The target is dephospho-CoA kinase (COAE) from Fungi incertae sedis: MPTTCHRPRDELIECVLKSDCVRIQKHTVKECLQDPELIKTLPENCQAIRFSFLECKRSLLDMRRRFRGPKAS

The starting nanobody, numbered sequentially along its chain, is: EVQLVESGGGVVQPGGSLRLSCAASGFKFRFYDMSWVRQAPGKGPEWVSWIVGIGDYTFYADSVKGRFTISRDNSKNTLYLQMNSLRPEDTALYYCARDLGFLDDGDIDYSSQGTLVTVSS

Predicted structure:
């Protein structure tokens, strides 16, 4: 059971940094992943890594079903 | 300044429906995953549902799956929760929460004050 999603997150960031969205169009990683038109331009392997990252986050939410409010950090 | 303002709560009979809204301002709404969280009287908070920033993935707690639908309208900076087939155990303070996004392990960094939903005959 993962306690964090750093590995798939880092893989996703690395994949997007190599994409045309960042390298040619000069958008940030965040823009490329959170703009509906830009996200469609990402290579299929980046889309697969994004799905893996989202599944990891979903697993963390399941583990926090007894969550008691915003994280205190 | 970040603001989340929810509305739509109230009293409804079992089997009824309510639609909650959460209006967001002060940040780029589409960049953030959003959650609905509820807290029943005398209980700890429970994550109800979660939606990614662009809206293409959603998640539901088992207790509400099939009855509740989370959605967002990024052009109106608004998050929604459609609650159908309501049960007395759904009675709680419902609030919306902003997730730090995919770059930060999904931590909530801001939440609204909440709107009360009461399901009783």
């Amino acid at each position: 059971m993962p306690t964090t999603c750093h590995r798939p997150r880092d893989e996703l960031i690395e994949c997007v940094l190599k994409s045309d969205c960042v390298r040619i169009q000069k958008h940030t990683v965040k823009e490329c992943l959170q703009d509906p038109e830009l996200i469609k331009t990402l290579p299929e392997n980046c889309q697969a890594i994004r799905f893996s990252f989202l599944e990891c986050k979903r697993s963390l939410l399941d583990m926090r079903r007894r969550f008691r409010g915003p994280k205190a950090s | 300044e970040v603001q989340l303002v929810e509305s739509g709560g109230g009293v409804v009979q079992p089997g009824g429906s309510l639609r909650l809204s959460c209006a967001a301002s002060g940040f780029k709404f589409r960049f953030y995953d959003m959650s609905w969280v509820r807290q029943a009287p005398g209980k700890g908070p429970e994550w109800v549902s979660w939606i990614v920033g662009i809206g293409d993935y959603t998640f539901y707690a088992d207790s509400v799956k099939g009855r509740f639908t989370i959605s967002r309208d990024n052009s109106k900076n608004t998050l929604y929760l459609q609650m159908n087939s309501l049960r007395p155990e759904d009675t709680a303070l419902y609030y919306c929460a902003r997730d730090l996004g995919f770059l930060d392990d999904g931590d909530i960094d801001y939440s609204s004050q909440g709107t009360l939903v009461t399901v009783s005959s």

Every structure and every change in binding here is a computer prediction, not a laboratory measurement.

Suppose we change the nanobody's arginine 30 to glutamine, tyrosine 57 to phenylalanine and phenylalanine 102 to leucine. On the target, Gln34's backbone hydrogen-bonds to the arginine; Arg50, Phe51 and Leu54 meet the tyrosine; and Leu12, Lys30, Leu33, Gln34 and Phe53 surround the phenylalanine. Is this mutant likely to gain or lose affinity? Likely neither, by prediction, so the starting design remains the incumbent. Phe57 keeps the tyrosine's partners, suggesting a dispensable hydroxyl, while the pose shifts, Gln30 loses the hydrogen bond and Leu102 reaches only the target's Leu33 and Gln34.

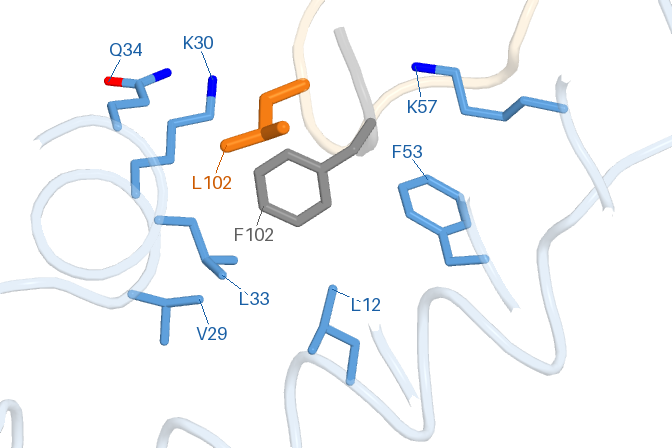
Phenylalanine 102 (gray) to leucine (orange), with target residues including Leu33, Gln34 and Phe53 in blue. Throughout, dashed lines are the polar contacts of just the one model drawn; the text follows the consensus of the predictions, so the two can differ.

Would arginine 30 to tyrosine, tyrosine 32 to threonine and aspartate 105 to tryptophan be a gain or a loss? Tyr32 has no steady partner, while Asp105 engages the target's Thr4, Cys5 and His6. Neither one, as computed. In a shifted pose, Tyr30 meets the target's Asp35 and Pro36, and Trp105 its Lys57, Leu61 and Arg66, perhaps an even trade.

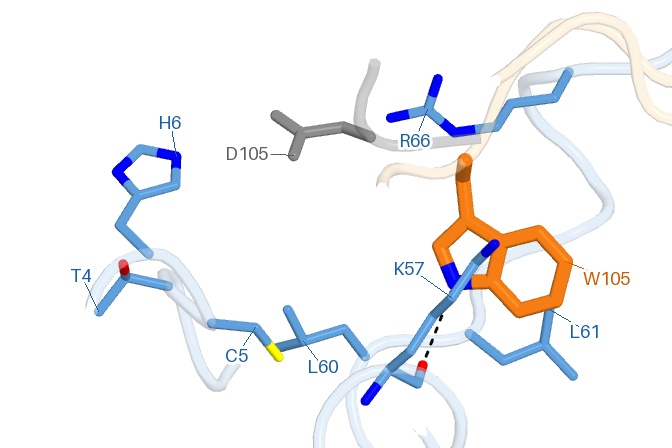
Aspartate 105 to tryptophan, with the target's Thr4, His6, Lys57 and Leu61.

Now remove the aromatic rings facing the target's Phe51 and Phe53: tyrosine 57 to alanine and phenylalanine 102 to proline. Would binding be weaker or stronger? The prediction is roughly equal. Ala57 only grazes the target, but Pro102 still reaches its Lys30, Leu33 and Gln34. Neither aromatic ring appears essential.

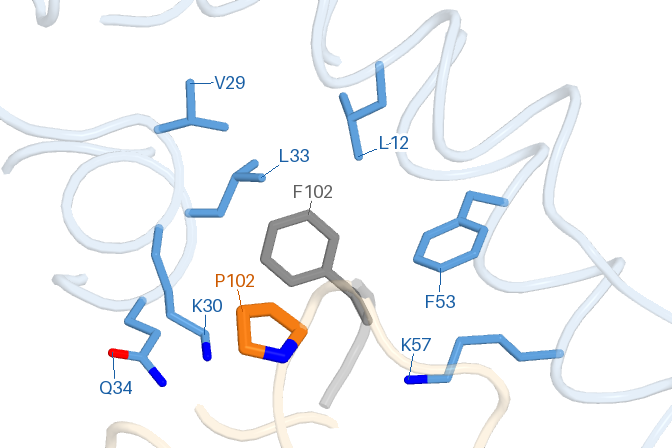
Phenylalanine 102 to proline, beside the target's Lys30, Leu33 and Gln34.

Would a mutant with phenylalanine 31 to asparagine, glycine 101 to glutamine and glycine 106 to tryptophan bind better or worse than the incumbent? Phe31 rests on the target's Lys30 and Gln34, and the glycines skim its Lys57. Modelled binding is about the same. Asn31 keeps a backbone hydrogen bond to the target's Gln34, which needs no particular side chain, and Trp106 leans on its Lys57.

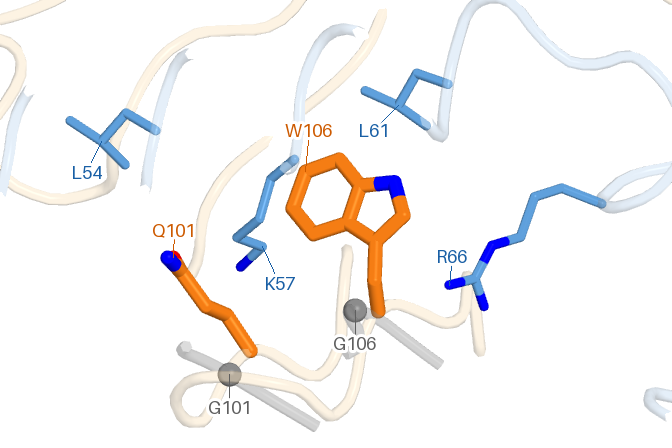
Glycine 106 to tryptophan and glycine 101 to glutamine, around the target's Lys57.

Take tryptophan 50 to tyrosine and isoleucine 108 to asparagine, where the old residues touch the target's Lys57 and Phe67, respectively. Is affinity likely to rise or fall? It is expected to rise, and this mutant becomes the incumbent. Tyr50 reaches the target's Leu61 as well as Lys57, although Asn108 has no steady contact and the nanobody's Asp33 loses its salt bridge to that lysine. The smaller ring may fit this helix better, but neither substitution is tested alone.

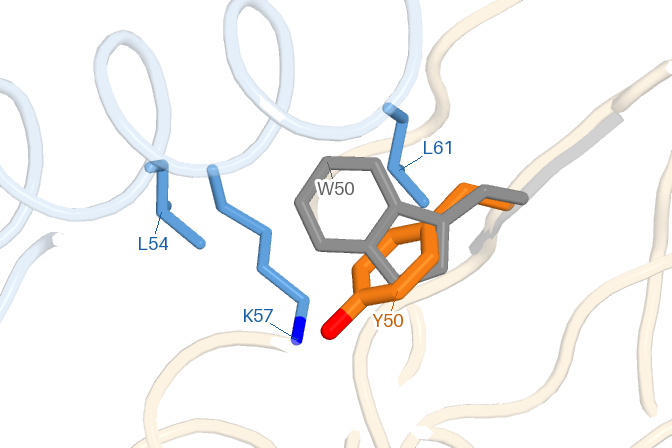
Tryptophan 50 to tyrosine, with the target's Leu54, Lys57 and Leu61.

Would glycine 53 to asparagine with phenylalanine 102 to valine be a gain or a loss? Gly53 has no lasting contact, and Phe102 now lies against the target's Leu33, Gln34 and Phe53. Neither is predicted, so the incumbent stays. Asn53 hydrogen-bonds to the target backbone at Leu33 and Gln34, and Val102 meets the target's Arg9, Leu12, Leu33 and Phe53. The nanobody's Phe31 loses its backbone hydrogen bond, possibly offsetting this.

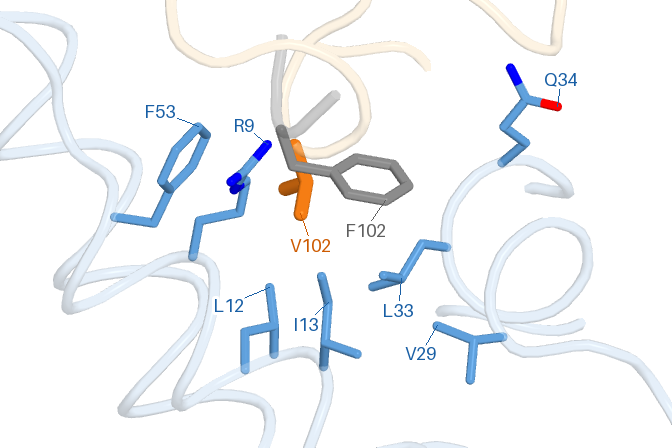
Phenylalanine 102 to valine, among the target's Arg9, Leu12, Leu33 and Phe53.

Consider tyrosine 50 to leucine and glycine 101 to asparagine. The tyrosine spans the target's Lys57 and Leu61, and the glycine brushes its Phe53 and Lys57. Weaker than the incumbent, or stronger? Weaker, the prediction says. Leu50 retains only the target's Leu61, and Asn101 finds no steady partner. Leucine may lack the ring's reach.

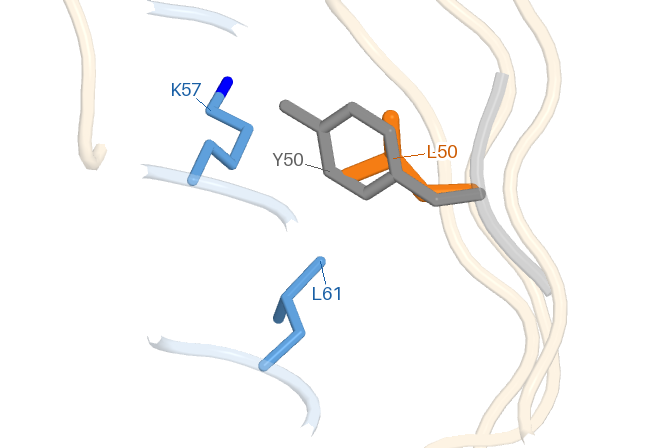
Tyrosine 50 to leucine, beside the target's Lys57 and Leu61.

What about tyrosine 50 to phenylalanine, against that same helix, with aspartate 107 to arginine, currently without a steady contact? Would the mutant bind better or worse? Worse, as computed. Phe50 still touches the target's Lys57 and Leu61, and Arg107 stays unengaged, so these contacts explain little. The missing hydroxyl could matter, as could added positive charge near a basic target.

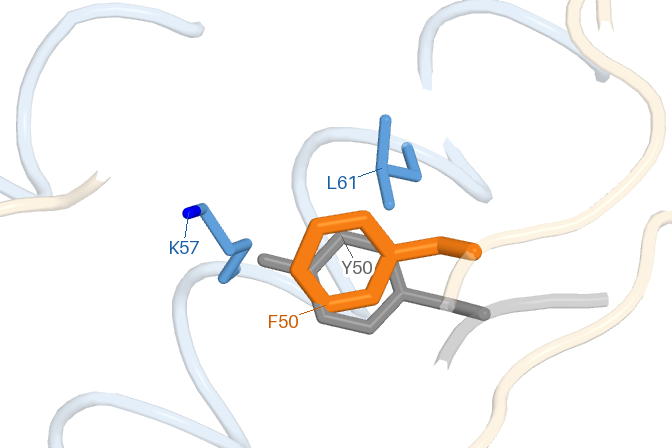
Tyrosine 50 to phenylalanine, beside the target's Lys57 and Leu61.

Does aspartate 56 to tryptophan with leucine 103 to glutamine gain or lose affinity? Asp56 forms a salt bridge with the target's Arg50, and Leu103 lies along its Lys30. A large loss is predicted. The mutant cannot be placed reliably on the target, so blaming the lost charge or the lost hydrophobic side chain is conjecture.

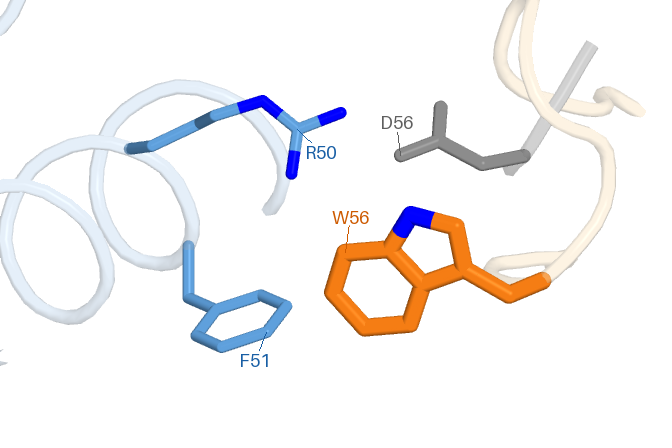
Aspartate 56 to tryptophan, with the target's Arg50 and Phe51.

Return to glycine 53 to asparagine and phenylalanine 102 to valine, adding isoleucine 54 to glycine. Ile54 sits against the target's Gln34, Pro36 and Ile39. A gain or a loss? A predicted gain, and all three carry forward. Asn53 again bonds to the target backbone at Leu33 and Gln34, Gly54 just brushes the target's Pro36, and Val102 meets its Leu12 and Phe53. Since the pair alone is neutral, Gly54 makes the difference in this setting, perhaps by letting the loop relax around the asparagine.

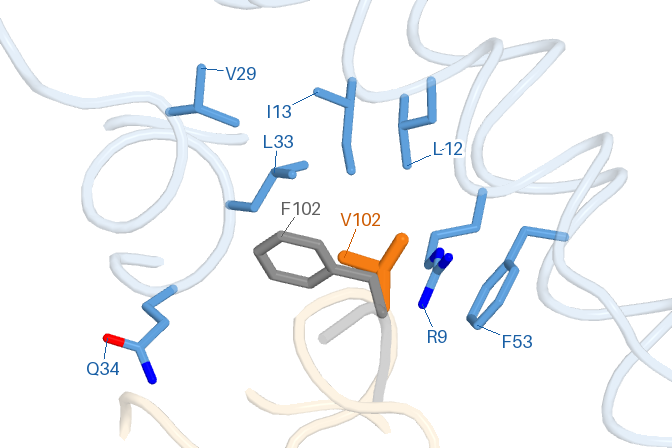
Phenylalanine 102 to valine, with the target's Leu12, Leu33 and Phe53.

Next come aspartate 104 to serine, glycine 106 to proline and aspartate 107 to glycine. The first two lightly touch the target's Arg9 and Lys57, respectively, and Asp107 now pairs with its Arg64. Would binding be weaker or stronger? Stronger, by prediction, giving a new incumbent. Pro106 settles against the target's Lys57, Leu60 and Leu61, while Gly107 grazes its Phe67. That lysine gains hydrogen bonds to the nanobody backbone at Gly101 and Ser104, and recovers its bridge to Asp33. Proline may hold the loop in a suitable shape, though the three substitutions share the credit.

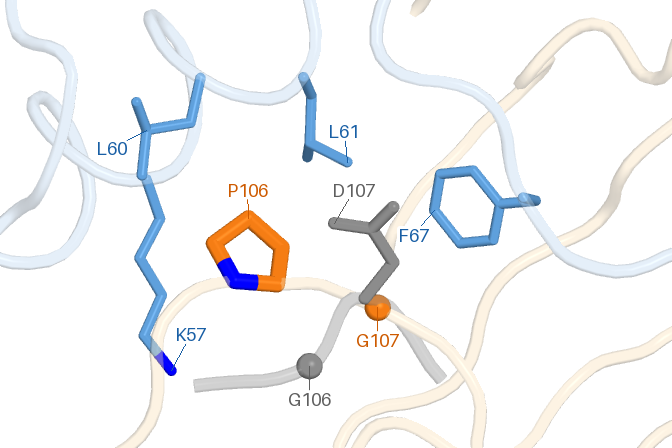
Glycine 106 to proline and aspartate 107 to glycine, the old binder overlaid on the new pose, with the target's Lys57, Leu60, Leu61 and Phe67.

Would phenylalanine 31 to lysine, tyrosine 50 to tryptophan and asparagine 108 to phenylalanine bind better or worse? Phe31 touches the target's Gln34 and Asp35, Tyr50 its Leu61, and Asn108 now its Phe67 and Arg68. Far worse, as modelled. Trp50 spreads over the target's Leu54, Lys57 and Arg58, but Phe108 lacks asparagine's hydrogen bond to the target backbone, and the nanobody's Asp33 loses its salt bridge. Added bulk may disturb the arrangement around the target's lysine.

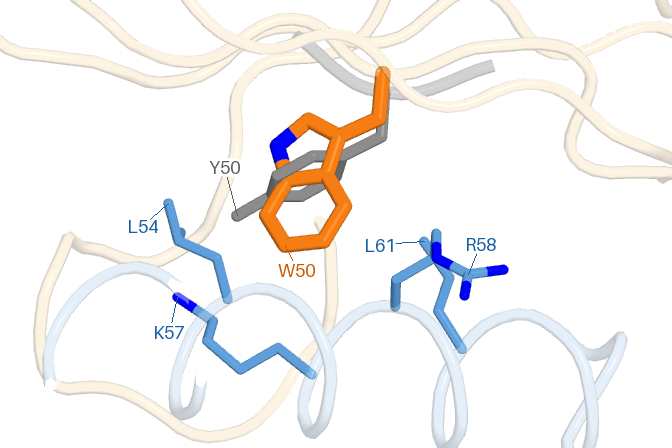
Tyrosine 50 to tryptophan, with the target's Leu54, Lys57, Arg58 and Leu61.

Try phenylalanine 31 to threonine, aspartate 99 to tryptophan and aspartate 105 to asparagine. Asp99 skims the target's Lys57, and Asp105 hydrogen-bonds to its Thr4 and Cys5. Is affinity likely to rise or fall? It is predicted to fall sharply. Trp99 reaches the target's Leu61 and Phe67, but Asn105 loses those hydrogen bonds, and the nanobody's Asp33 and Gly101 lose their bonds to the lysine. Removing acids may be costly on this basic surface.

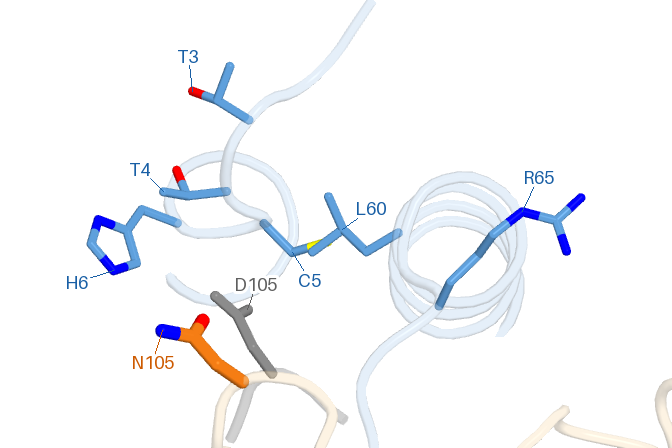
Aspartate 105 to asparagine, near the target's Thr4, Cys5 and His6.

Would aspartate 33 to proline, tyrosine 50 to aspartate and tyrosine 57 to leucine be a gain or a loss? Asp33 pairs with the target's Lys57, Tyr50 covers its Leu61, and Tyr57 its Arg50, Phe51 and Leu54. A large computed loss. Asp50 bridges to the target's Arg58 and Leu57 keeps its Phe51 and Leu54, but Pro33 makes no steady contact. The new bridge probably cannot repay losing the old one and uncovering the target's Leu61, which the nanobody's Trp47 also leaves.

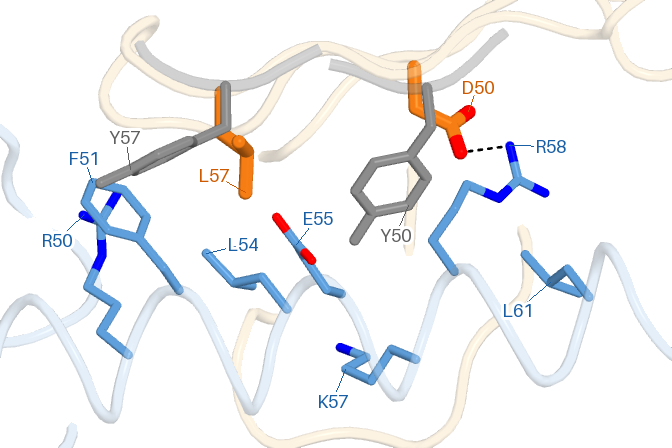
Tyrosine 57 to leucine and tyrosine 50 to aspartate, with the target's Phe51, Leu54, Arg58 and Leu61.

Consider phenylalanine 31 to asparagine, serine 35 to phenylalanine and valine 102 to threonine. Phe31 meets the target's Gln34 and Asp35, Ser35 grazes its Phe67, and Val102 touches its Leu33 and Gln34. Weaker or stronger? Weaker is the expectation. Phe35 rests on the target's Phe67, but the nanobody's Val37 and Asn108 lose that contact, suggesting crowding. The more polar Asn31 and Thr102 also touch less of the target.

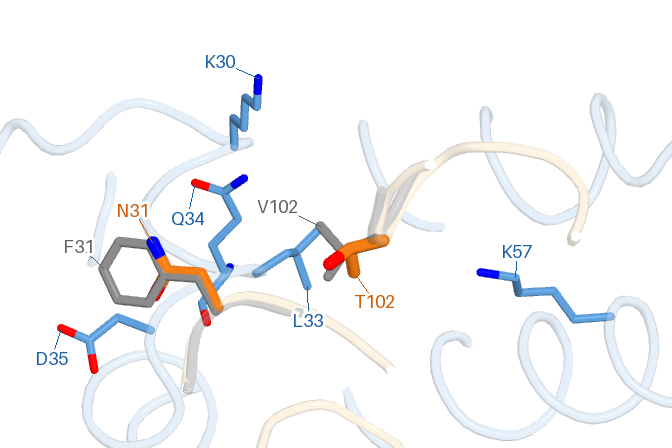
Valine 102 to threonine and phenylalanine 31 to asparagine, with the target's Leu33, Gln34 and Asp35.

Would asparagine 53 to tyrosine, leucine 103 to glutamate and proline 106 to valine bind better or worse? Asn53 bonds to the target backbone, Leu103 meets the target's Arg9, Ile13 and Leu33, and Pro106 its Lys57, Leu60 and Leu61. Far worse, by prediction, with no trustworthy complex to inspect. Losing the amide, burying a charge or loosening the loop could each contribute.

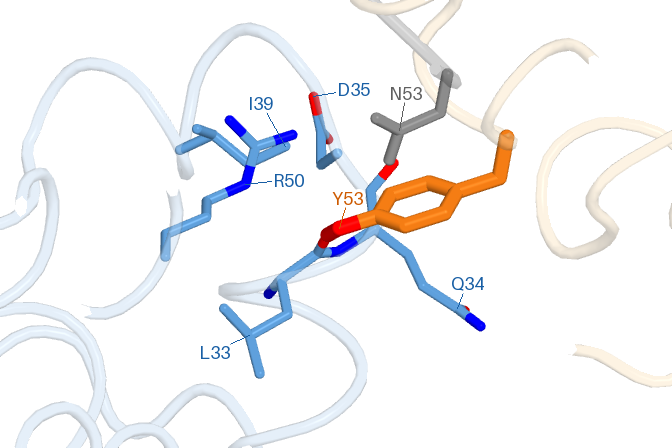
Asparagine 53 to tyrosine, with the target's Leu33, Gln34 and Ile39.

Does aspartate 33 to glutamate with tyrosine 57 to isoleucine gain or lose affinity? The aspartate pairs with the target's Lys57, and the tyrosine lies across its Arg50, Phe51 and Leu54. A gain is predicted, and both substitutions are kept. Glu33 preserves the salt bridge, Ile57 touches only the target's Leu54, and the nanobody's Asp56 loses its bridge. The contacts do not explain the gain, though the longer acid may reach the lysine more comfortably.

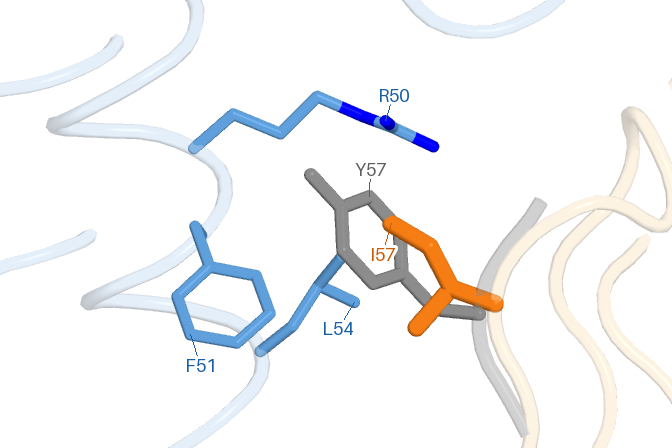
Tyrosine 57 to isoleucine, beside the target's Arg50, Phe51 and Leu54.

This mutant is the best overall, with a confidently modelled interface and far better predicted binding than the start: EVQLVESGGGVVQPGGSLRLSCAASGFKFRFYEMSWVRQAPGKGPEWVSYIVNGGDITFYADSVKGRFTISRDNSKNTLYLQMNSLRPEDTALYYCARDLGVLSDPGNDYSSQGTLVTVSS

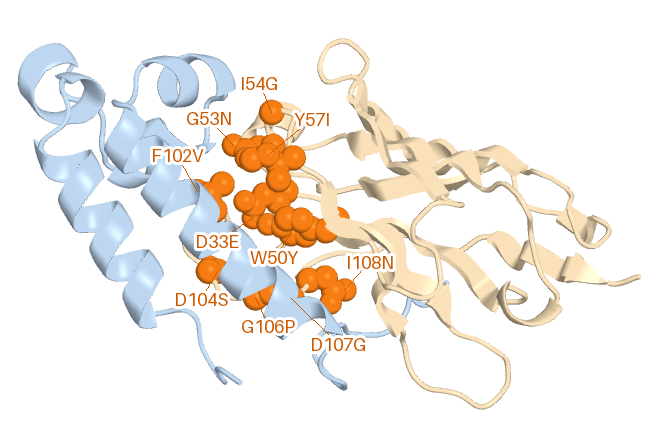
The final complex, with the target pale blue, the nanobody pale orange and side chains that differ from the start as orange spheres.

So what does this target want? The predictions favor surrounding its Lys57 with an acid at nanobody position 33 and the backbone of Gly101 and Ser104. Along the same helix, they favor nonpolar cover: Trp47, Tyr50 and Pro106 over the target's Leu61, and Val52, Ile57 and Phe59 over its Leu54. Around the target's Leu33 and Gln34, they favor Phe31, a hydrogen-bonding Asn53 beside a flexible Gly54, and hydrophobic residues at 102 and 103, where 102 need not be aromatic. The nanobody's Asp105 and Asn108 hydrogen-bond to the target's terminal loops, while its Val37, Pro45 and Trp47 enclose the target's Phe67.

The warnings all come from combined substitutions, so they are tentative. The predictions disfavor replacing the nanobody's Tyr50, making Leu103 polar, removing the acid at 33, and forcing large rings into positions 35, 53, 56, 99 or 108.